The target is an S24 family peptidase from Neisseriaceae.

Target sequence: MCNNKGCSKSDDPSGDHIRFERLDVIAALGDGYINNETAEVVDFVHVDKAWAREKLGGNLSRIQVITARGDSMQGTIEDGDVLFVDTSVRSFEGEGVYLLSFADGLKAKRLQASVSGGLLVISDNPLYRTETIENDKLEKLIICGKVRGAWHLSGF

Starting binder, a nanobody numbered sequentially along its chain: QVQLVEYGGGSVQAGGYLRLSCVASGSISDFEQVGWYRQAPGKERELVASILSNGSTIYADSVKGRFTISRDNAKNTVYLQMNSLKPEDTAVYYCAALRLSNRIRYYWGQGTQVTVSS

The predicted pose of the binder on its target:
Amino acid sequence: MCNNKGCSKSDDPSGDHIRFERLDVIAALGDGYINNETAEVVDFVHVDKAWAREKLGGNLSRIQVITARGDSMQGTIEDGDVLFVDTSVRSFEGEGVYLLSFADGLKAKRLQASVSGGLLVISDNPLYRTETIENDKLEKLIICGKVRGAWHLSGF
Amino acid sequence: QVQLVEYGGGSVQAGGYLRLSCVASGSISDFEQVGWYRQAPGKERELVASILSNGSTIYADSVKGRFTISRDNAKNTVYLQMNSLKPEDTAVYYCAALRLSNRIRYYWGQGTQVTVSS
């Protein structure tokens, strides 16, 4: 029996999906984007439960869904992709794609440990320059979360 | 709903000083980053200084050594002490904050004018 809330025959007849709120927040893939708007729910993203468990892990309550803009991560993240960001990750925990706060806004970049110490900030588009954050400047890096997955639209 | 309000702008001669305040309607300890941005006429908005939740500070190269950002969590206020002001510092100064604790969200103040005359 459905209770009076949270049951709908039209939304998810099989129960195979998880609904995320997509926020009005932009992660830049290139030169900065300053988010001037109050974050609001733009729409909902319905994700297969099996995919969510595999890609997003067990901490689904800390997953936030935002939009990517730009081409600096081309080949990995395309312009317009929906990003699934695990905001429980606030420090470097190994190579991966992270949501970072820079002076010119939120950006998605690959982080990798440098063999000489520090972190490499990598744009997966090879036309963009890799930058190094030295050990004495690591505390100035704001890690907002780790990108666990991206939702592409193809066949346009 | 959090609101940010800037105070302390005004006119000053070169070499002078001003202190800006950004007062939040909620607890500033909930923000990962609170900072000051400025926008001069015809130019893009740029970071001036920010203070992180762990206490670390970030400064634009053009203001290092002259400006100091600090915060008072008990008063929900972030300060920008601006010393040795130059005409190039003339801009509207905005307070902004990033919150990560429930949703990724930016908050912006309305801005306060700073004018530095020769």

All structures and outcomes here are model predictions, and none has been checked by experiment.

## Mutant 1

Problem: How does the starting nanobody respond to N54->F + Y106->L?

Solution: Predicted binding is far weaker. In the parent, CDR2 residue N54 grazes target E139, and CDR3 residue Y106 rests against target N35 and L106. The mutant has no reliable placement on the target, so its contacts cannot show which replacement is responsible. The starting design remains the parent.

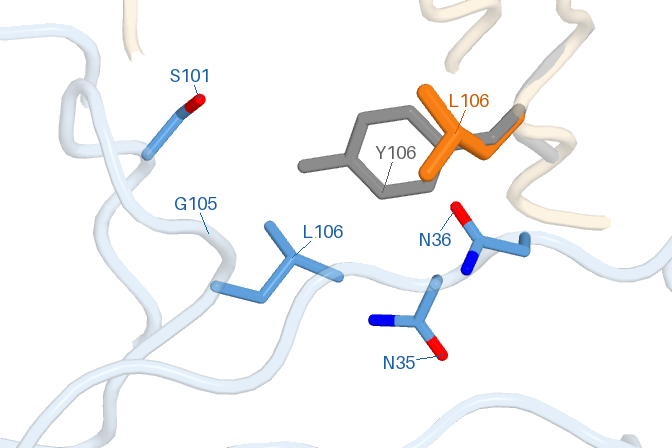
Y106->L overlaid on the parent's pose near target N35 and L106, with the old side chain gray, the new one orange and target residues blue. Throughout, dashed lines are the polar contacts of just the one model drawn; the description keeps to bonds found in a majority of the models.

## Mutant 2

Problem: What follows from Q33->R in CDR1 + R105->F in CDR3?

Solution: Predicted affinity rises. Binder Q33 only brushed target S101, whereas the longer arginine lies against target I142. Position 105 gives up its contact with target A39.

The nanobody shifts, bringing its S56 against target K140, its L98 against target I142 and its Y37 into a hydrogen bond with the target A103 backbone. Binder E32 loses its salt bridge to target R90, while binder N102 and Y106 release target Q64 and N35, respectively. Neither replacement can be credited alone, and both enter the new parent.

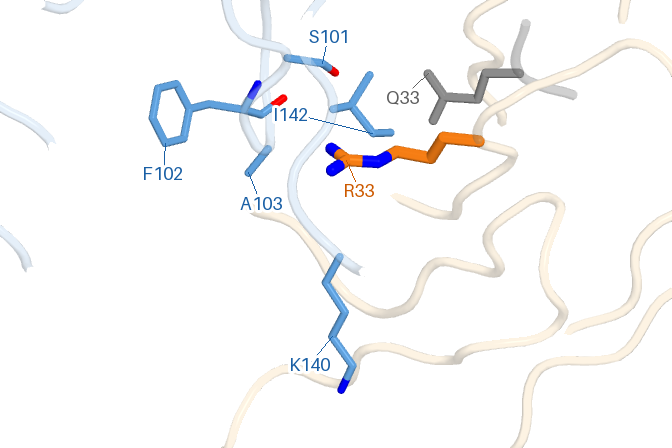
Q33->R beside target S101, A103 and I142.

## Mutant 3

Problem: What does Y106->L + Y107->F do in CDR3?

Solution: Predicted binding is about the same. As the pose moves, position 106 trades packing against target L29 for a faint touch on target N36. Binder Y107 had no stable partner, but phenylalanine meets target N36 and E37. Gain and loss may offset each other, and the parent stays.

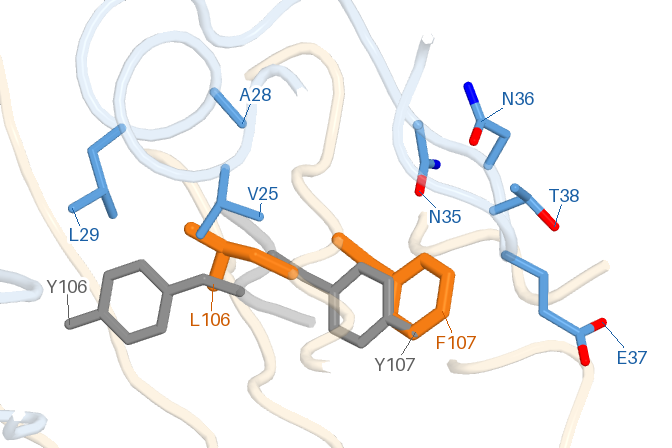
Y106->L + Y107->F near target L29, N36 and E37.

## Mutant 4

Problem: How does Y106->L fare alone?

Solution: Predicted affinity hardly changes. The leucine leaves target L29 and skims target N35, N36, G105 and L106. In the shifted pose, binder Q1 reaches target T38 and binder Y107 reaches target E37, perhaps compensating. Comparison with mutant 3 suggests that the Y107 hydroxyl matters little here. The replacement is not kept.

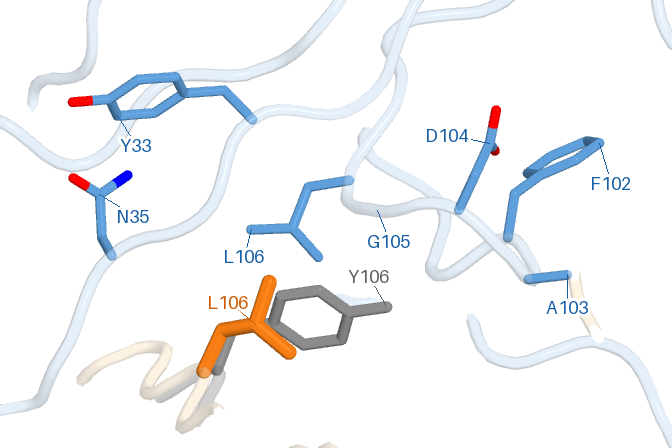
Y106->L beside target N35, G105 and L106.

## Mutant 5

Problem: What is the effect of L52->W in CDR2 + Y107->R in CDR3?

Solution: This is a far poorer predicted binder, with no dependable pose. The parent's L52 fits against target K140 and I142, while its Y107 has no lasting contact. Tryptophan may be too bulky for the leucine's place, but the new charge at 107 could also contribute. Both are discarded.

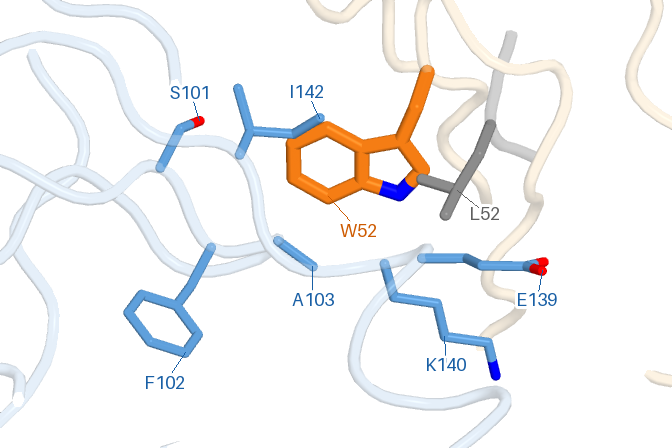
L52->W near target K140 and I142.

## Mutant 6

Problem: What happens with I104->Y in CDR3?

Solution: Predicted affinity falls sharply, and the model cannot place the mutant with confidence. Binder I104 nestles against target Q64, T87 and C144, and its backbone hydrogen-bonds to that glutamine. A long aromatic side chain with a polar tip probably fits poorly where compact isoleucine sits. The parent keeps I104.

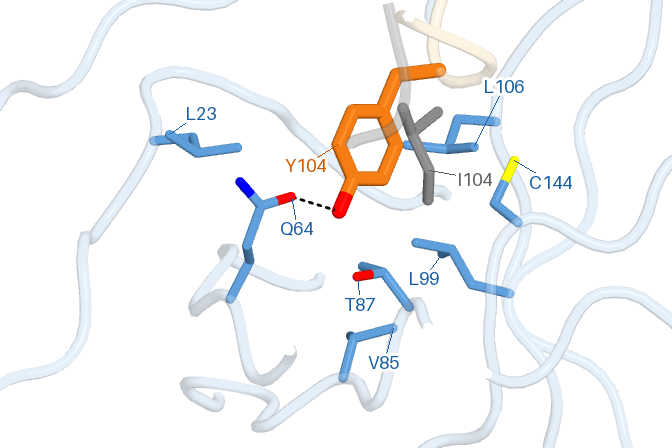
I104->Y among target Q64, T87 and C144.

## Mutant 7

Problem: How does Y106->S + Y107->G affect the nanobody?

Solution: Predicted binding is much weaker, and no trustworthy pose emerges. Of the two binder tyrosines, only Y106 had a steady contact, with target L29. Mutant 4 gave up that contact harmlessly, so the likelier trouble is removing so much bulk or loosening CDR3 with glycine. The parent is unchanged.

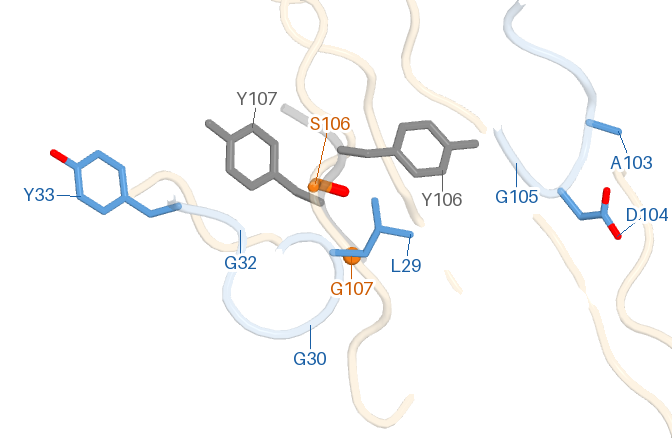
Y106->S + Y107->G overlaid on the parent's pose near target L29, Y33 and G105.

## Mutant 8

Problem: What comes of S56->G in CDR2 + L100->F in CDR3?

Solution: The pair makes a much poorer predicted binder, whose position is uncertain. In the parent, S56 touches target K140 and L100 lies against target R90 and C144. Glycine removes the first side chain, and a rigid ring may misfit the second site. Their effects cannot be separated, and neither is retained.

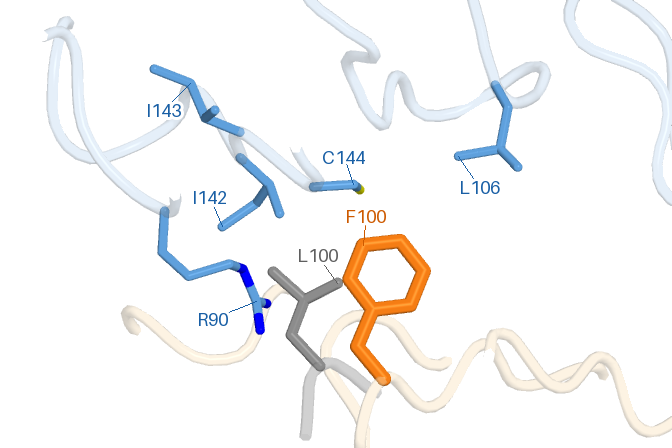
L100->F near target R90, I142 and C144.

## Mutant 9

Problem: What does L52->S + L100->I do to predicted affinity?

Solution: It falls steeply, leaving no credible pose. Serine offers little of the nonpolar surface that binder L52 presents to target K140 and I142. Isoleucine branches closer to the backbone than binder L100 and may sit differently against target R90 and C144. Either could be at fault, and both leucines stay.

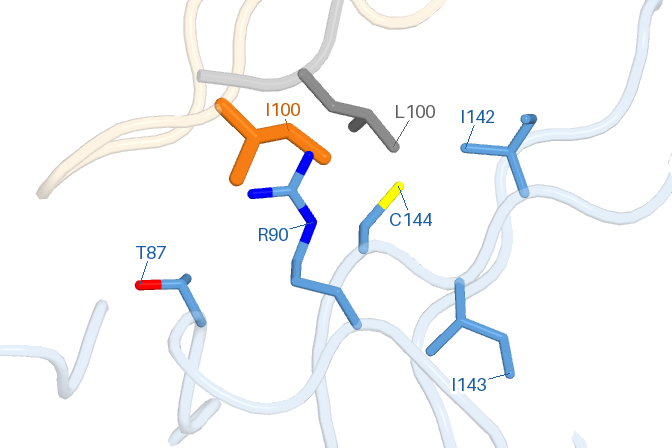
L100->I beside target R90 and C144.

## Mutant 10

Problem: What is the result of E32->D in CDR1?

Solution: Predicted binding is stronger. The side chain keeps its negative charge and becomes one carbon shorter. Both versions make only glancing contact with target I142, so the contacts do not explain the gain. This mutant becomes the parent.

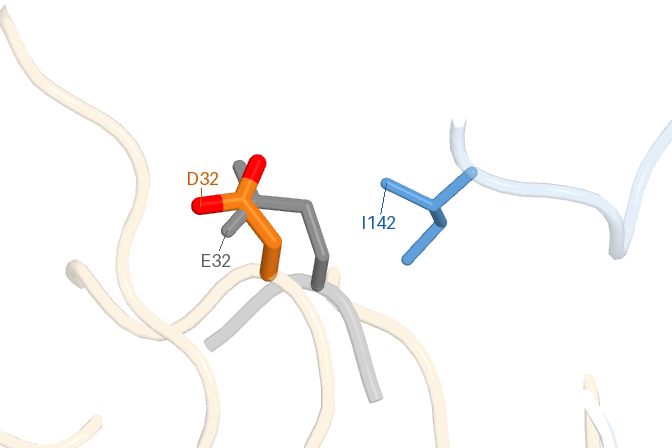
E32->D near target I142.

## Mutant 11

Problem: How does Y106->L behave now that the parent carries D32?

Solution: Predicted affinity falls. Here binder Y106 rests against target L106, whereas leucine only brushes target I34, N36 and E37. Binder L98 also loses target C144. The same replacement was neutral in mutant 4, so its cost appears to depend on the surrounding interface. It is not adopted.

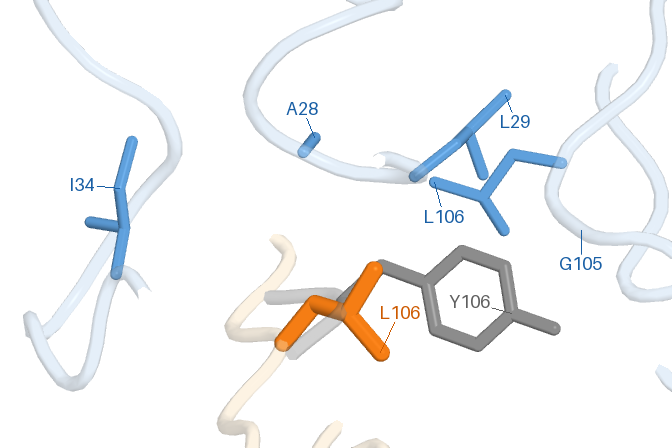
Y106->L near target I34 and L106.

## Mutant 12

Problem: What about I58->A in CDR2 + Y106->L?

Solution: Together they give a better predicted binder. Position 58 goes from packing against target K140 to grazing target A103, and position 106 from packing against target L106 to skimming it and target N35. The pose shifts, settling binder R33 onto target A103. Binder T57 loses a backbone hydrogen bond to target K140, and binder L98 leaves target I142 and C144.

Since Y106->L alone hurt this parent, I58->A makes the difference in this pairing, perhaps by allowing the nanobody to reseat. Both are carried forward.

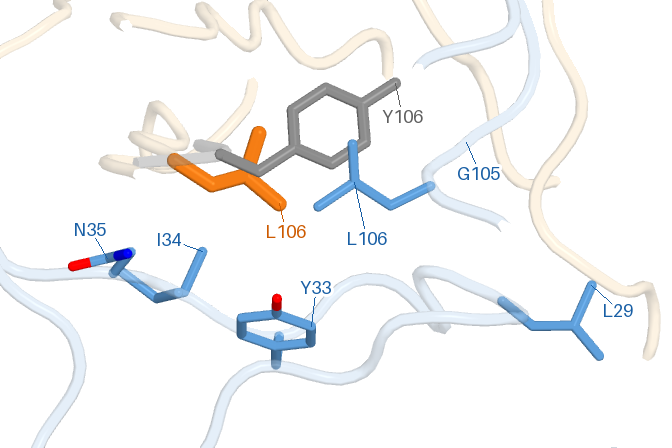
Y106->L beside target N35 and L106.

## Mutant 13

Problem: How is L100->M received in CDR3?

Solution: Predicted binding is far weaker, with no convincing placement. Methionine is nonpolar too, but it is unbranched and more flexible than the leucine lying against target R90 and C144. With mutants 8 and 9, this isolated change suggests that the site needs leucine's particular shape. The parent keeps L100.

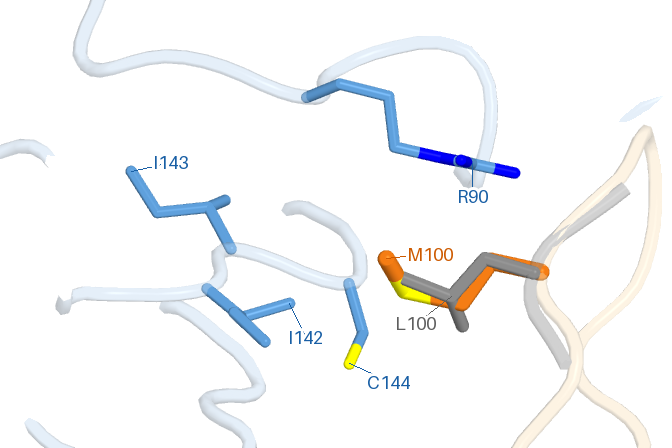
L100->M near target R90 and C144.

## Mutant 14

Problem: What does R103->G do in CDR3?

Solution: The mutant is a poorer predicted binder. The arginine lightly touched target L23, Q64 and R90, and glycine lightly touches target R62, Q64 and T87. As the pose shifts, binder R33 swaps its hydrogen bond to the target S101 backbone for bonds to the backbones of target A103 and G105. Its packing moves from A103 to G105, and binder Y37 loses its bond to target A103. This rearrangement may be the cost, and the parent stands.

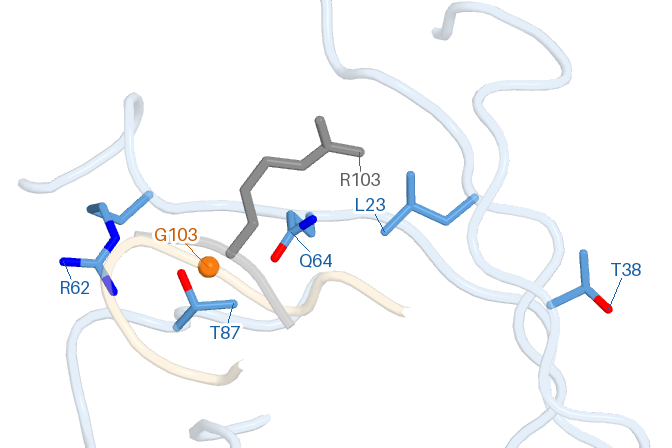
R103->G near target L23, R62, Q64 and T87.

## Mutant 15

Problem: What is the outcome of S53->A in CDR2 + R103->G?

Solution: Predicted affinity falls a long way. Position 53 has no consistent target contact in either form, and G103 sits as in mutant 14. The pose again shifts, breaking the hydrogen bonds from binder R33 to target S101 and from binder Y37 to target A103. Binder R33 and S50 now bond to the target A103 backbone, with binder L52 alongside.

The drop exceeds that of R103->G alone, so the S53 hydroxyl may help shape CDR2. Neither replacement is kept.

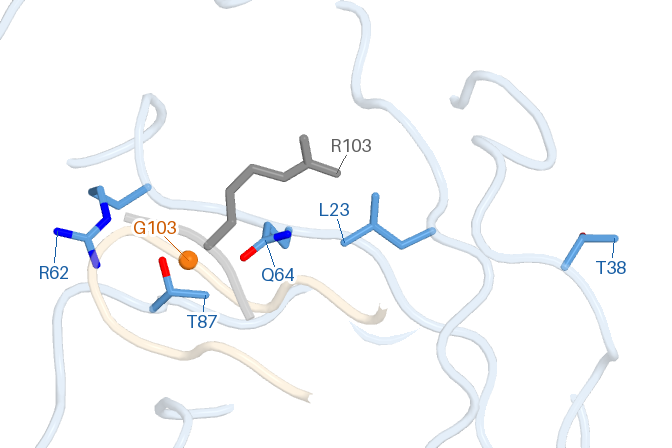
R103->G beside target R62, Q64 and T87.

## Mutant 16

Problem: How does F105->R + Y107->H in CDR3 compare with the parent?

Solution: Predicted binding is weaker. Position 105 exchanges a slight contact with target E37 for slight ones with target A39 and E40, forming no salt bridge. Histidine loses the packing of binder Y107 against target E37, which may outweigh a new hydrogen bond from the binder L100 backbone to target R90. The pair is dropped.

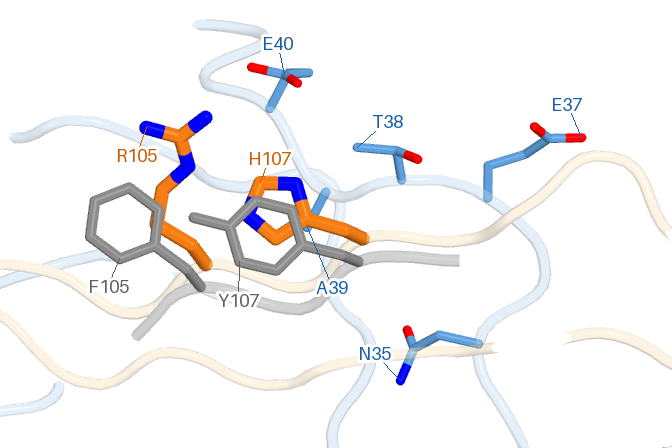
F105->R + Y107->H near target E37, A39 and E40.

## Mutant 17

Problem: What follows from R103->G + F105->H?

Solution: Predicted affinity rises. G103 again grazes target R62, Q64 and T87, and H105 loses phenylalanine's faint contact with target E37. In the shifted pose, binder D32 forms a salt bridge with target R90, binder R45 hydrogen-bonds to the target N36 backbone, and binder I104 reaches target L23. Binder L47 leaves target D104, and the backbones of binder S101 and N102 release target R90 and R62, respectively.

R103->G alone was harmful, so F105->H tips the balance in this pairing, presumably indirectly through the loop's position. Both are kept.

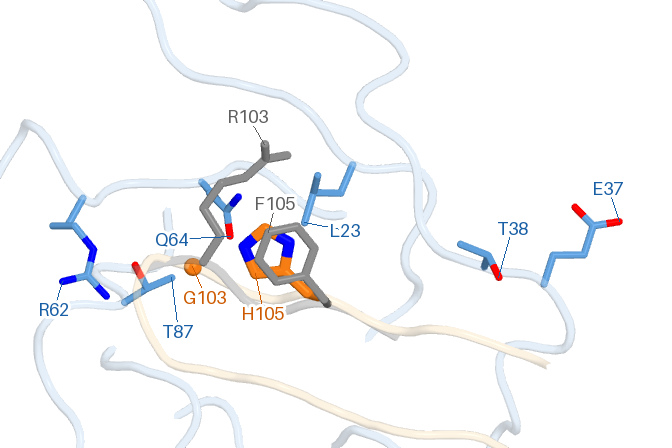
R103->G + F105->H near target L23, E37, R62 and Q64.

## What the target wants

Mutant 17 is the best design overall, with a confidently modelled interface and far stronger predicted binding than the start. It carries E32->D + Q33->R + I58->A + R103->G + R105->H + Y106->L.

Final sequence: QVQLVEYGGGSVQAGGYLRLSCVASGSISDFDRVGWYRQAPGKERELVASILSNGSTAYADSVKGRFTISRDNAKNTVYLQMNSLKPEDTAVYYCAALRLSNGIHLYWGQGTQVTVSS

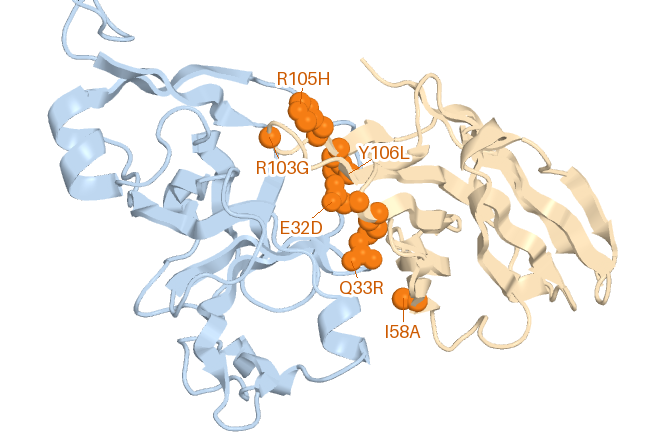
The final complex, with the target pale blue, the binder pale orange and side chains that differ from the start as orange spheres.

The predictions favor closely fitted aliphatic side chains: binder L100 against target R90 and C144, binder I104 against target L23 and T87, and binder L52 against target K140 and I142, although L52 was replaced only in pairs.

Around these, they favor a short acid at binder 32 for target R90, and arginine at binder 33 to hydrogen-bond with target S101 and cover target F102 and A103. The unvaried framework contributes too: binder Y37 bonds to the target A103 backbone, while binder R45 and W108 hold the target loop from I34 to T38. Binder L106 adds a backbone hydrogen bond with target A39.

The predictions argue against replacing binder L100, placing tyrosine at 104, or stripping both 106 and 107 to tiny residues. They favor binder L106 in company with A58, and G103 in company with H105, since the leucine and the glycine each lowered predicted affinity when added alone to the same parents.